Changing a nanobody against an acylphosphatase-like protein

The target is an acylphosphatase-like domain-containing protein from Methanomicrobiales: MKRVKIISKGYVQGVGYREHVRNATFRKNISGYVQYLESDDVEIIAEGQESDLRNFIKEINVSEYPIDVQDMNVTWQEPTGDLKKFEIIRGDKDQELFELIDVAVTRLCRVFENTSMNQEK

The starting nanobody binder, numbered sequentially along its chain, is: QVQLQESGGGLVQPGGSLRLSCAASGSTFSGVNYGWYRQAPGKQREPVAISFVIGFEMYAEPVKGRFTISRDNAQNKVYLQMNSLKPEDTAVYYCWLRNFVLGTLSWGQGTQVTVSS

Computed backbone of the complex, before any changes:
Amino acid sequence: MKRVKIISKGYVQGVGYREHVRNATFRKNISGYVQYLESDDVEIIAEGQESDLRNFIKEINVSEYPIDVQDMNVTWQEPTGDLKKFEIIRGDKDQELFELIDVAVTRLCRVFENTSMNQEK
Amino acid sequence: QVQLQESGGGLVQPGGSLRLSCAASGSTFSGVNYGWYRQAPGKQREPVAISFVIGFEMYAEPVKGRFTISRDNAQNKVYLQMNSLKPEDTAVYYCWLRNFVLGTLSWGQGTQVTVSS
């Protein structure tokens, strides 16, 4: 059992990164949480087996439009054992809905733009 | 560089109306997601309205039915029409747009709206 605190920096807020982080815990038996900081960074707390945590850290260090992790601060800590599952700490309800749809539309428009550019060449 | 400049704020009585405008340079409001958010003293910024490039608009619950977002493509401006204003609408109002190349938001400097008797 190990614990890690991660600060992800870059284009990581308002771009669907918290969901990417939660999805990266799938089948890894990792507990903890992910949240926005006031500094435009994202904080992740994760507990689990060291091999799972190292794979998790690799998966969340991602640059998949519109997400662009430019730096990660990783600090290993003593585990608490008090975390039962992995959760997203969410903000205001309207903000969460607006972000969800904005990111989806942004990704759709990027795909459509790329298809149009390829056809004209 | 995208630059956004809000205007049209001021002091207004409860029940009154204001129209905010936002001018852009370095990008157009055509072909992007754009919107408005606000920040009251001592509170976090909260969304107000968003217009999606696919022709769909959304409003935060506190302003639904009272506020209307719109765009003037010829002047490259967006507007927020605010009707039936309440004291709780008092805030600095910011416009924003989405940069589809980087996926990031650009924000303006803000305009103060004060609703008080």
């Amino acid at each position: 059992m190990k614990r890690v605190k991660i600060i992800s920096k870059g284009y990581v807020q308002g771009v669907g990164y918290r969901e990417h982080v939660r999805n990266a815990t799938f089948r890894k038996n990792i507990s903890g949480y992910v949240q926005y900081l006031e500094s435009d960074d994202v904080e992740i707390i994760a507990e689990g087996q060291e091999s799972d945590l190292r794979n998790f850290i690799k998966e969340i260090n991602v640059s998949e439009y519109p997400i662009d992790v430019q730096d990660m601060n990783v600090t290993w800590q003593e585990p608490t054992g008090d975390l039962k599952k992995f959760e997203i700490i969410r903000g205001d309800k309207d903000q969460e809905l607006f972000e969800l749809i904005d990111v989806a539309v942004t990704r759709l428009c990027r795909v459509f733009e790329n298809t149009s550019m390829n056809q004209e060449k | 560089q995208v630059q956004l400049q809000e205007s049209g704020g001021g002091l207004v009585q409860p029940g009154g109306s204001l129209r905010l405008s936002c001018a852009a340079s370095g990008s157009t409001f055509s072909g992007v997601n754009y919107g408005w958010y606000r920040q009251a003293p001592g509170k976090q910024r909260e969304p107000v309205a968003i217009s999606f490039v696919i022709g769909f608009e959304m409003y935060a619950e506190p302003v639904k039915g009272r506020f209307t977002i719109s765009r003037d493509n010829a002047q490259n401006k967006v507007y927020l029409q605010m009707n039936s204003l309440k004291p709780e609408d008092t805030a600095v109002y910011y416009c924003w747009l989405r940069n589809f190349v980087l996926g990031t938001l650009s924000w303006g400097q803000g305009t103060q709206v004060t609703v008080s008797s």

All structures and outcomes here are model predictions, and none has been tested experimentally.

When the first trial introduces tyrosine in place of Phe100, aspartate in place of Leu102 and serine in place of Gly103, all in the binder's CDR3 loop, the predicted complex is weaker. Phe100 originally rests against the target's Thr106 and Cys109 and makes a backbone hydrogen bond to the target's Tyr65, while the other two only graze the target. The variant cannot be placed reliably, so its contacts are unknown, and the starting design stays.

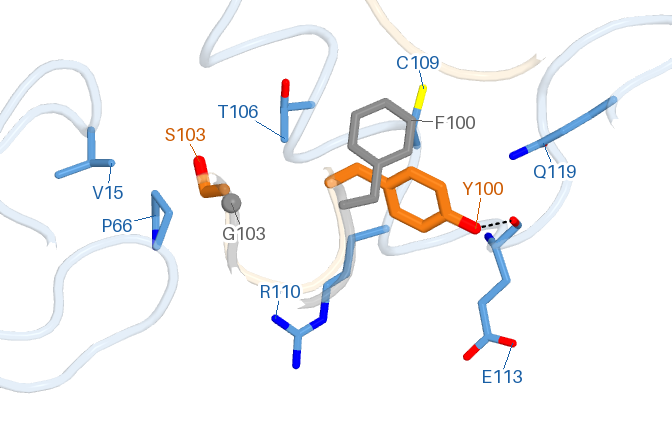
Tyr100 and Ser103 (orange, old side chains gray) with the target's Pro66, Thr106 and Cys109 (blue). Here and below, any dashes link polar atoms that lie close in one sampled model; the text counts only contacts that most of the models share.

When serine in place of Asn33, arginine in place of Phe52 and tyrosine in place of Phe100 enter the best design so far, predicted binding declines sharply. Asn33, in CDR1, hydrogen-bonds to the target's Asp102, and Phe52, in CDR2, covers the target's Ile101, Asp102 and Val105. A charged arginine may suit that partly oily patch poorly, but no dependable arrangement emerges, and the changes are dropped.

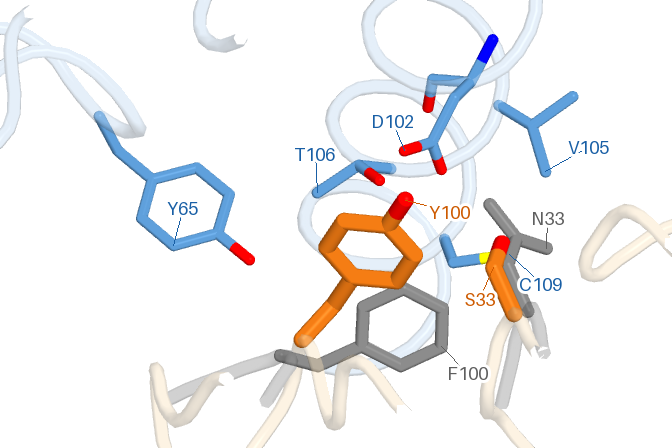
Tyr100 and Ser33, overlaid on the earlier pose, with the target's Asp102, Thr106 and Cys109.

Taken together, methionine in place of Val53, arginine in place of Tyr59, leucine in place of Phe100 and methionine in place of Leu102 appear to disfavor predicted binding. Of the original residues, only Phe100 makes substantial contact, so losing its broad ring is a plausible cost. The variant's position is uncertain, and it is set aside.

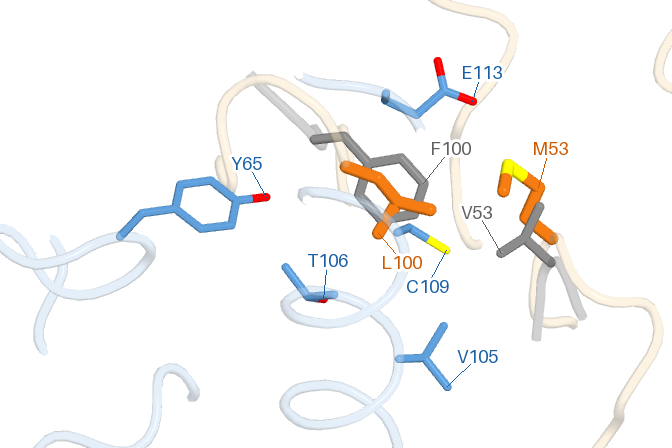
Leu100 and Met53 with the target's Val105, Thr106 and Cys109.

With tyrosine in place of Phe52, tyrosine in place of Ile54 and methionine in place of Tyr59, all in CDR2, the modelled complex is weaker. Ile54 sits against the target's Val105, a natural pairing of branched hydrocarbon side chains that a bulky ring might disturb. No reliable structure tests this idea, and nothing is kept.

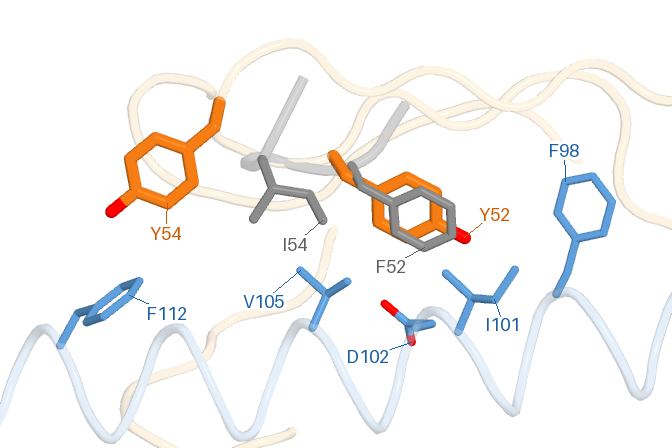
Tyr52 and Tyr54 with the target's Ile101, Asp102 and Val105.

When the best design so far receives phenylalanine in place of Tyr59, tyrosine in place of Phe100, valine in place of Leu102 and phenylalanine in place of Leu105, predicted binding falls steeply. The variant finds no convincing position and is discarded. These are chemically mild changes, mostly at the edge of the interface, and the old contacts do not explain so large a loss.

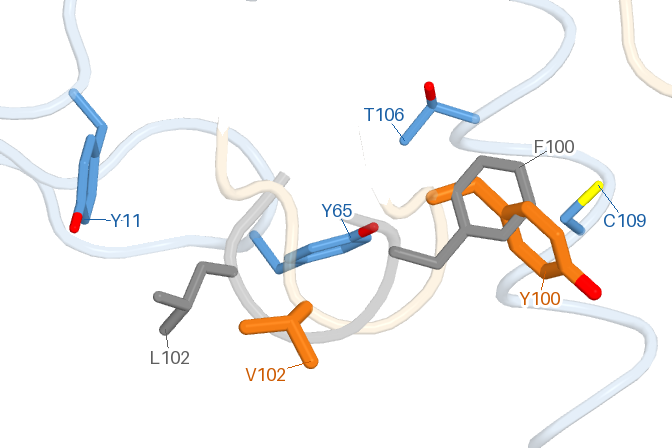
Tyr100 and Val102 with the target's Tyr11, Tyr65 and Cys109.

As a set, leucine in place of Phe100, isoleucine in place of Leu102 and arginine in place of Gly103 appear to strongly disfavor predicted binding. Gly103 lies lightly against the target's Val15, Tyr65 and Pro66. With the ring at 100 also gone and no trustworthy placement, arginine's own effect cannot be read. The set is dropped.

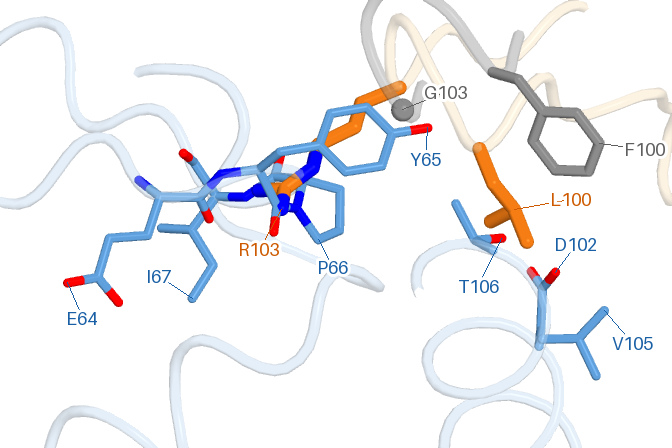
Leu100 and Arg103, overlaid on the earlier pose, with the target's Tyr65, Pro66 and Thr106.

When isoleucine in place of Tyr59, tyrosine in place of Leu102 and valine in place of Leu105 are introduced, the predicted complex is about as tight as before. Ile59 brushes the target's Phe98 as tyrosine did, Tyr102 grazes the target's Tyr65, and Val105 loses a faint contact with the target's Asp102. Small gains elsewhere, such as the binder's Glu46 meeting the target's Gln95, bring no net benefit. These peripheral positions seem to tolerate some variation, and the starting design remains.

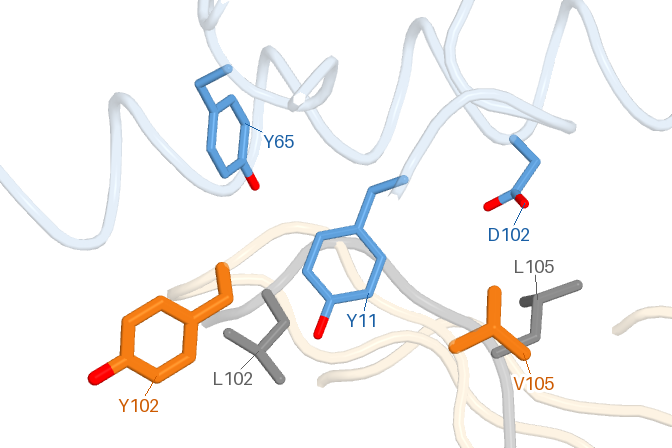
Tyr102 and Val105 with the target's Tyr11, Tyr65 and Asp102.

When phenylalanine in place of Tyr59, leucine in place of Phe100 and isoleucine in place of Val101 go into the best design so far, computed binding declines. Val101 hydrogen-bonds to the target's Arg110 through its backbone, which isoleucine could also do in principle. Suspicion therefore falls again on leucine at 100, although the variant's contacts are unresolved. It is not kept.

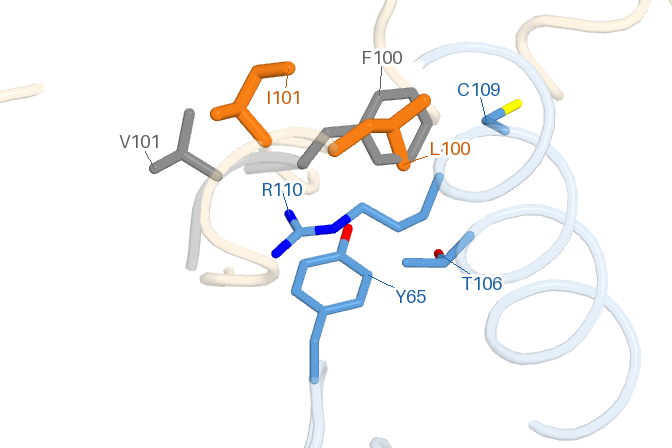
Leu100 and Ile101 with the target's Thr106, Cys109 and Arg110.

In combination, serine in place of Arg98, serine in place of Val101 and valine in place of Thr104 appear to weigh heavily against predicted binding. Arg98, in CDR3, forms a salt bridge with the target's Asp102, hydrogen-bonds to the backbone of its Gly14 and leans on its Thr106. Serine has neither the charge nor the reach for this, which probably matters, though Thr104 also touches the target's Tyr11. The variant has no settled position and is discarded.

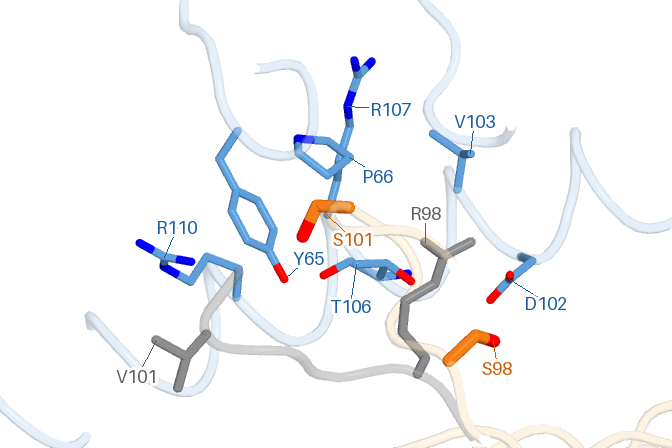
Ser101 and Ser98, overlaid on the earlier pose, with the target's Asp102, Thr106 and Arg110.

With aspartate in place of Asn33, lysine in place of Ile54, serine in place of Tyr59 and isoleucine in place of Leu105, the predicted complex is much weaker. Aspartate would put a negative charge beside the target's Asp102, and lysine a positive one against its nonpolar Val105. Either could hurt, but no reliable structure distinguishes them, and the changes are dropped.

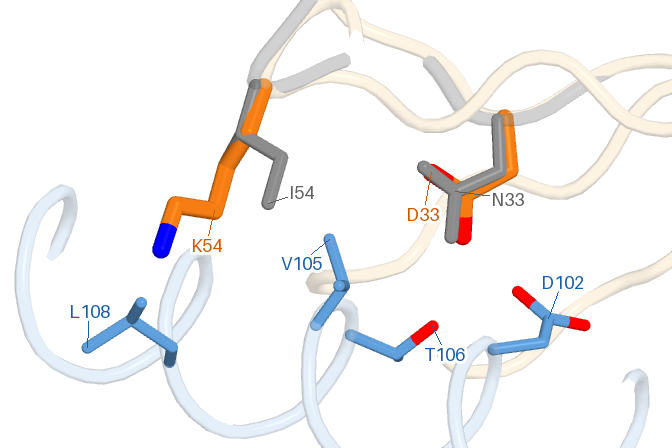
Lys54 and Asp33, overlaid on the earlier pose, with the target's Asp102 and Val105.

When the best design so far takes leucine in place of Asn33, phenylalanine in place of Tyr59, serine in place of Asn99 and valine in place of Phe100, predicted binding drops greatly. Leucine's side chain cannot hydrogen-bond to the target's Asp102, and valine offers its Thr106 and Cys109 less surface than a ring does. These causes remain guesses, since the variant cannot be positioned with confidence. None is retained.

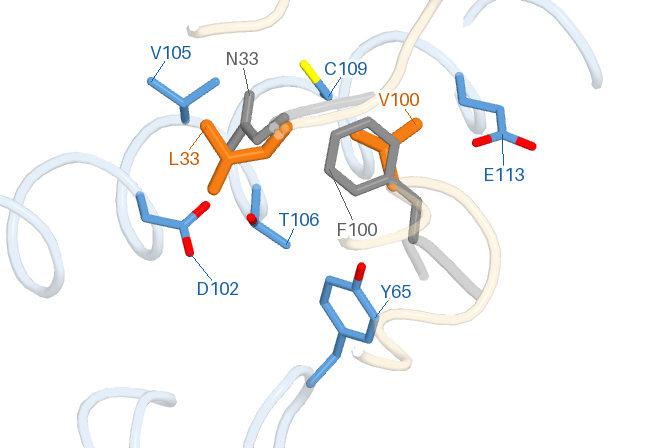
Val100 and Leu33, overlaid on the earlier pose, with the target's Asp102, Thr106 and Cys109.

Together, phenylalanine in place of Arg98, glycine in place of Val101 and lysine in place of Leu105 appear to strongly disfavor predicted binding. Phenylalanine supplies bulk but cannot form the salt bridge with the target's Asp102, and glycine may loosen the loop. The placement is again uncertain, and the set is rejected.

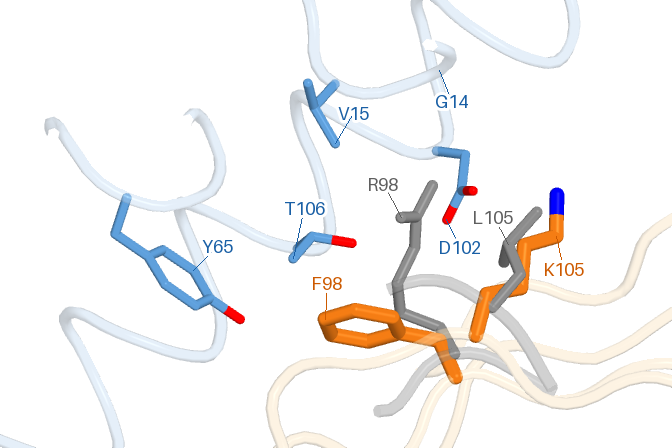
Phe98 and Lys105, overlaid on the earlier pose, with the target's Gly14, Asp102 and Thr106.

When serine in place of Asn33, leucine in place of Met58 and aspartate in place of Asn99 are introduced, the modelled complex is far weaker. Met58, in CDR2, lies across the target's hydrophobic Leu97, Phe98 and Ile101, and Asn99 skims the target's Tyr65. Losing the Asn33 hydrogen bond may be costly in this setting, but there is no dependable structure to show it. The starting design stays.

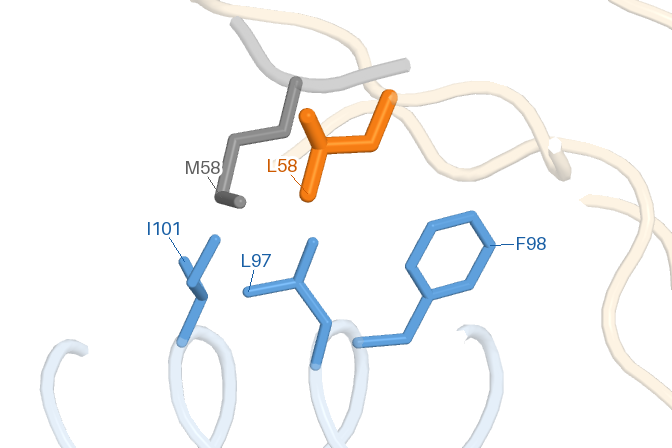
Leu58 with the target's Leu97, Phe98 and Ile101.

When asparagine in place of Ile50, tryptophan in place of Tyr59 and asparagine in place of Gly103 enter the best design so far, predicted binding declines sharply. Ile50, in CDR2, presses against the target's Phe98 and Asp102. Burying a polar amide against an aromatic ring could be costly, though the variant's contacts cannot be established. It is set aside.

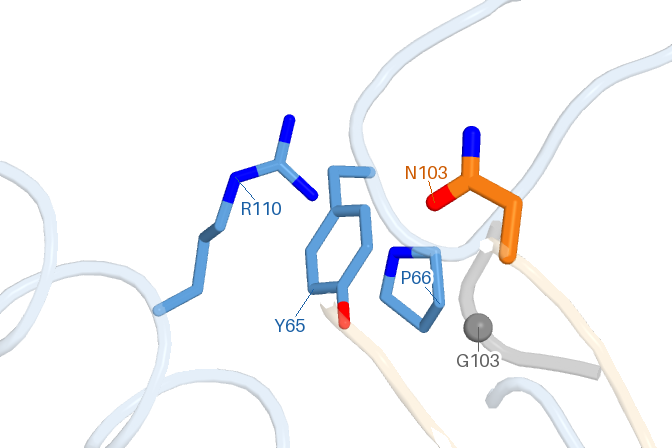
Asn103, overlaid on the earlier pose, with the target's Tyr65, Pro66 and Arg110.

Taken together, tyrosine in place of Phe52, arginine in place of Gly103 and asparagine in place of Leu105 appear to favor predicted binding. Tyr52 keeps the ring's contacts with the target's Ile101, Asp102 and Val105. Arg103 lies against the target's Tyr65, which glycine hardly reached, and Asn105 meets the target's Tyr11. The binder's Phe56 gains contact with the target's Ile101, and its Glu46 with the target's Gln95.

Meanwhile, Asn33 loses its hydrogen bond, and Arg98 trades the target's Gly14 and Thr106 for its Tyr65 while keeping the salt bridge. Better coverage of the target's tyrosines may outweigh these losses. All three changes are carried forward, although Tyr52 and Arg103 each appeared earlier in a losing combination.

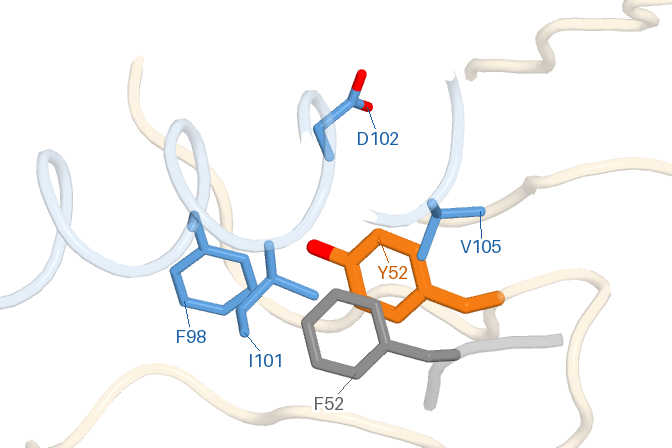
Tyr52 with the target's Phe98, Ile101, Asp102 and Val105.

With lysine in place of Tyr59, valine in place of Arg98 and leucine in place of Arg103, the predicted complex is much weaker than the best design so far. Both arginines rest on the target's Tyr65, and Arg98 also pairs with its Asp102. Removing that charge pair is a likely cause, though the variant has no reliable placement. The changes are dropped.

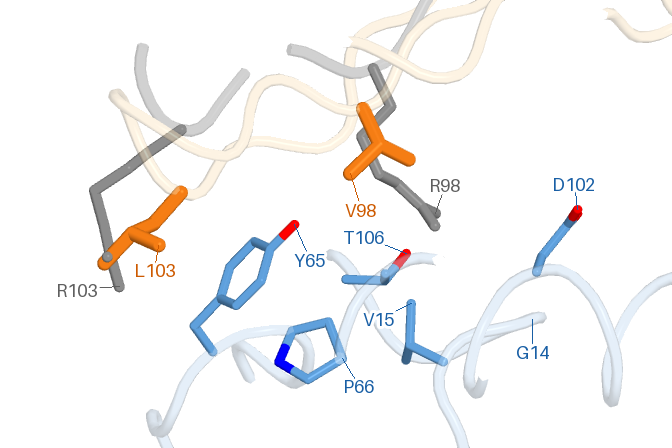
Val98 and Leu103 with the target's Tyr65, Pro66 and Asp102.

When tyrosine in place of Gly31, serine in place of Asn33 and tyrosine in place of Phe100 go into the best design so far, predicted binding improves. Gly31, in CDR1, made no steady contact, whereas Tyr31 reaches the target's Cys109 and Phe112. Tyr100 stays on the target's Thr106 and Cys109, leaves its Tyr65, Arg110 and Glu113, and now meets its Val105 and hydrogen-bonds to its Asp102. Ser33 sits clear of the target. Elsewhere, the binder's Gln39 gains a hydrogen bond to the target's Glu38, while Thr104 loses one to the target's Tyr65 and Glu46 nears the target's like-charged Asp92.

All three changes are kept. Ser33 and Tyr100 accompanied earlier losses, so their value probably depends on context. Here Asn33 has already lost its hydrogen bond, leaving little to give up.

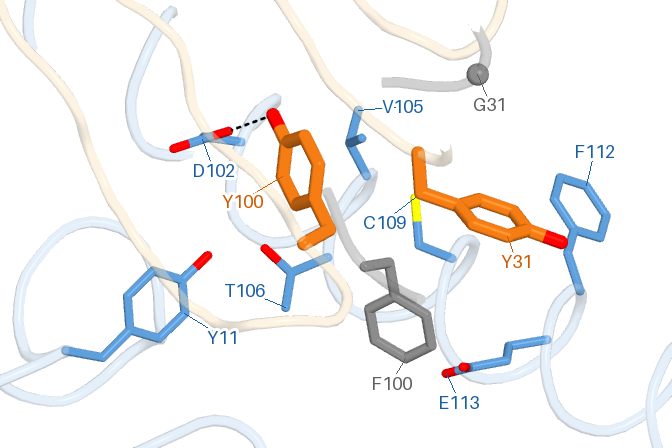
Tyr100 and Tyr31 with the target's Asp102, Cys109 and Phe112.

As a group, methionine in place of Arg98, valine in place of Asn99, asparagine in place of Val101 and methionine in place of Asn105 appear to strongly disfavor predicted binding. Besides its salt bridge, Arg98 now hydrogen-bonds to the target's Tyr11 and the backbone of its Gln13 and Gly14. Methionine is long but lacks the charge and donors for this. Val101, which touches the target's Glu113, may also matter. The variant's position is unresolved, and it is discarded.

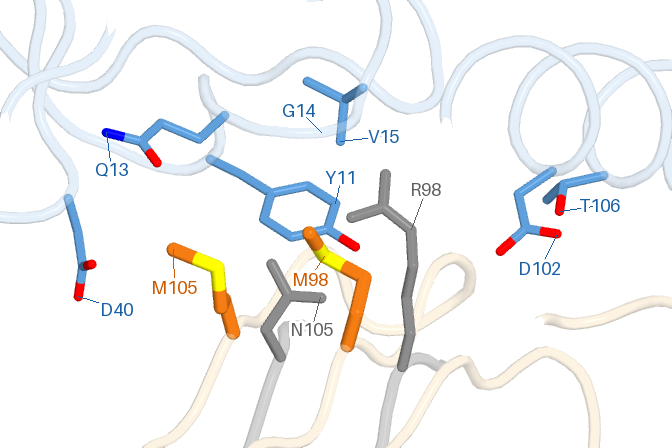
Met98 and Met105 with the target's Tyr11, Gln13, Gly14 and Asp102.

When leucine in place of Phe29, aspartate in place of Ser30, leucine in place of Met58 and aspartate in place of Asn99 are introduced, the predicted complex is tighter. Positions 29 and 30 stay off the target, Leu58 covers the target's Leu97 and Phe98 as methionine did, and Asp99 only brushes the target's Tyr65. These contacts do not explain the gain, which may be indirect. The binder's Arg45 gains a salt bridge with the target's Asp40, and Tyr52 a hydrogen bond to the backbone of the target's Phe98, while the Gln39 bond and the Arg98 bond to the target's Tyr11 disappear.

All four changes are kept. Ser33, Leu58 and Asp99 together did badly in the starting design, which shows how much the background can matter.

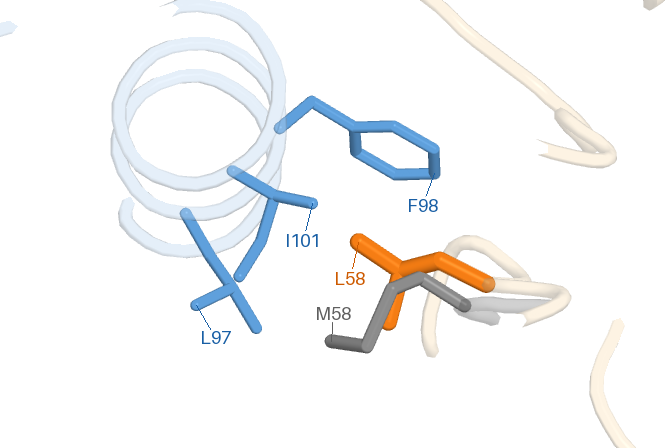
Leu58 with the target's Leu97, Phe98 and Ile101.

This design is the overall best, and is predicted to bind far better than the start: QVQLQESGGGLVQPGGSLRLSCAASGSTLDYVSYGWYRQAPGKQREPVAISYVIGFELYAEPVKGRFTISRDNAQNKVYLQMNSLKPEDTAVYYCWLRDYVLRTNSWGQGTQVTVSS

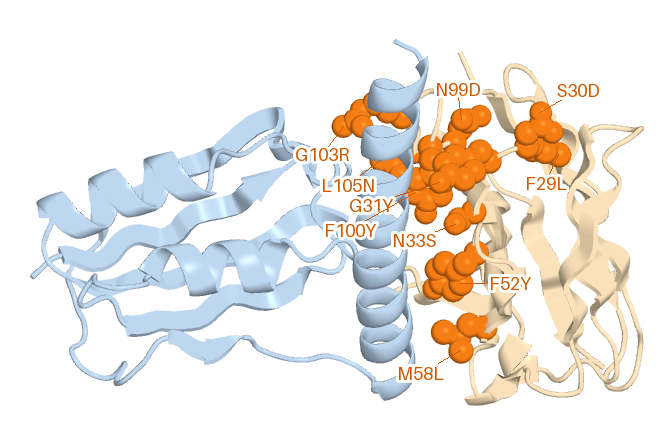
The final complex, with the target pale blue, the binder pale orange and the changed side chains as orange spheres.

The predictions favor a binder that covers the target's helical face from Leu97 to Cys109 with hydrophobic and aromatic side chains. Pro47, Ile50 and Leu58 meet the target's Phe98, Tyr52 and Ile54 meet its Val105, and Tyr31 and Tyr100 meet its Cys109. They also favor arginine at binder position 98, paired with the target's Asp102. Every variant lacking it fares far worse, though it is never changed alone. Beside the helix, Arg103 and Thr104 engage the target's Tyr65, while Trp96, Asn105 and Trp107 engage its Tyr11, and the framework's Arg45 pairs with the target's Asp40.

The predictions argue against uncharged replacements at binder position 98, non-aromatic side chains at 100, a polar residue at 50, charges at 52 or 54, and aspartate at 33 beside the target's Asp102. All of this is inferred from changes made in groups, so each preference is best retested in the design that will carry it.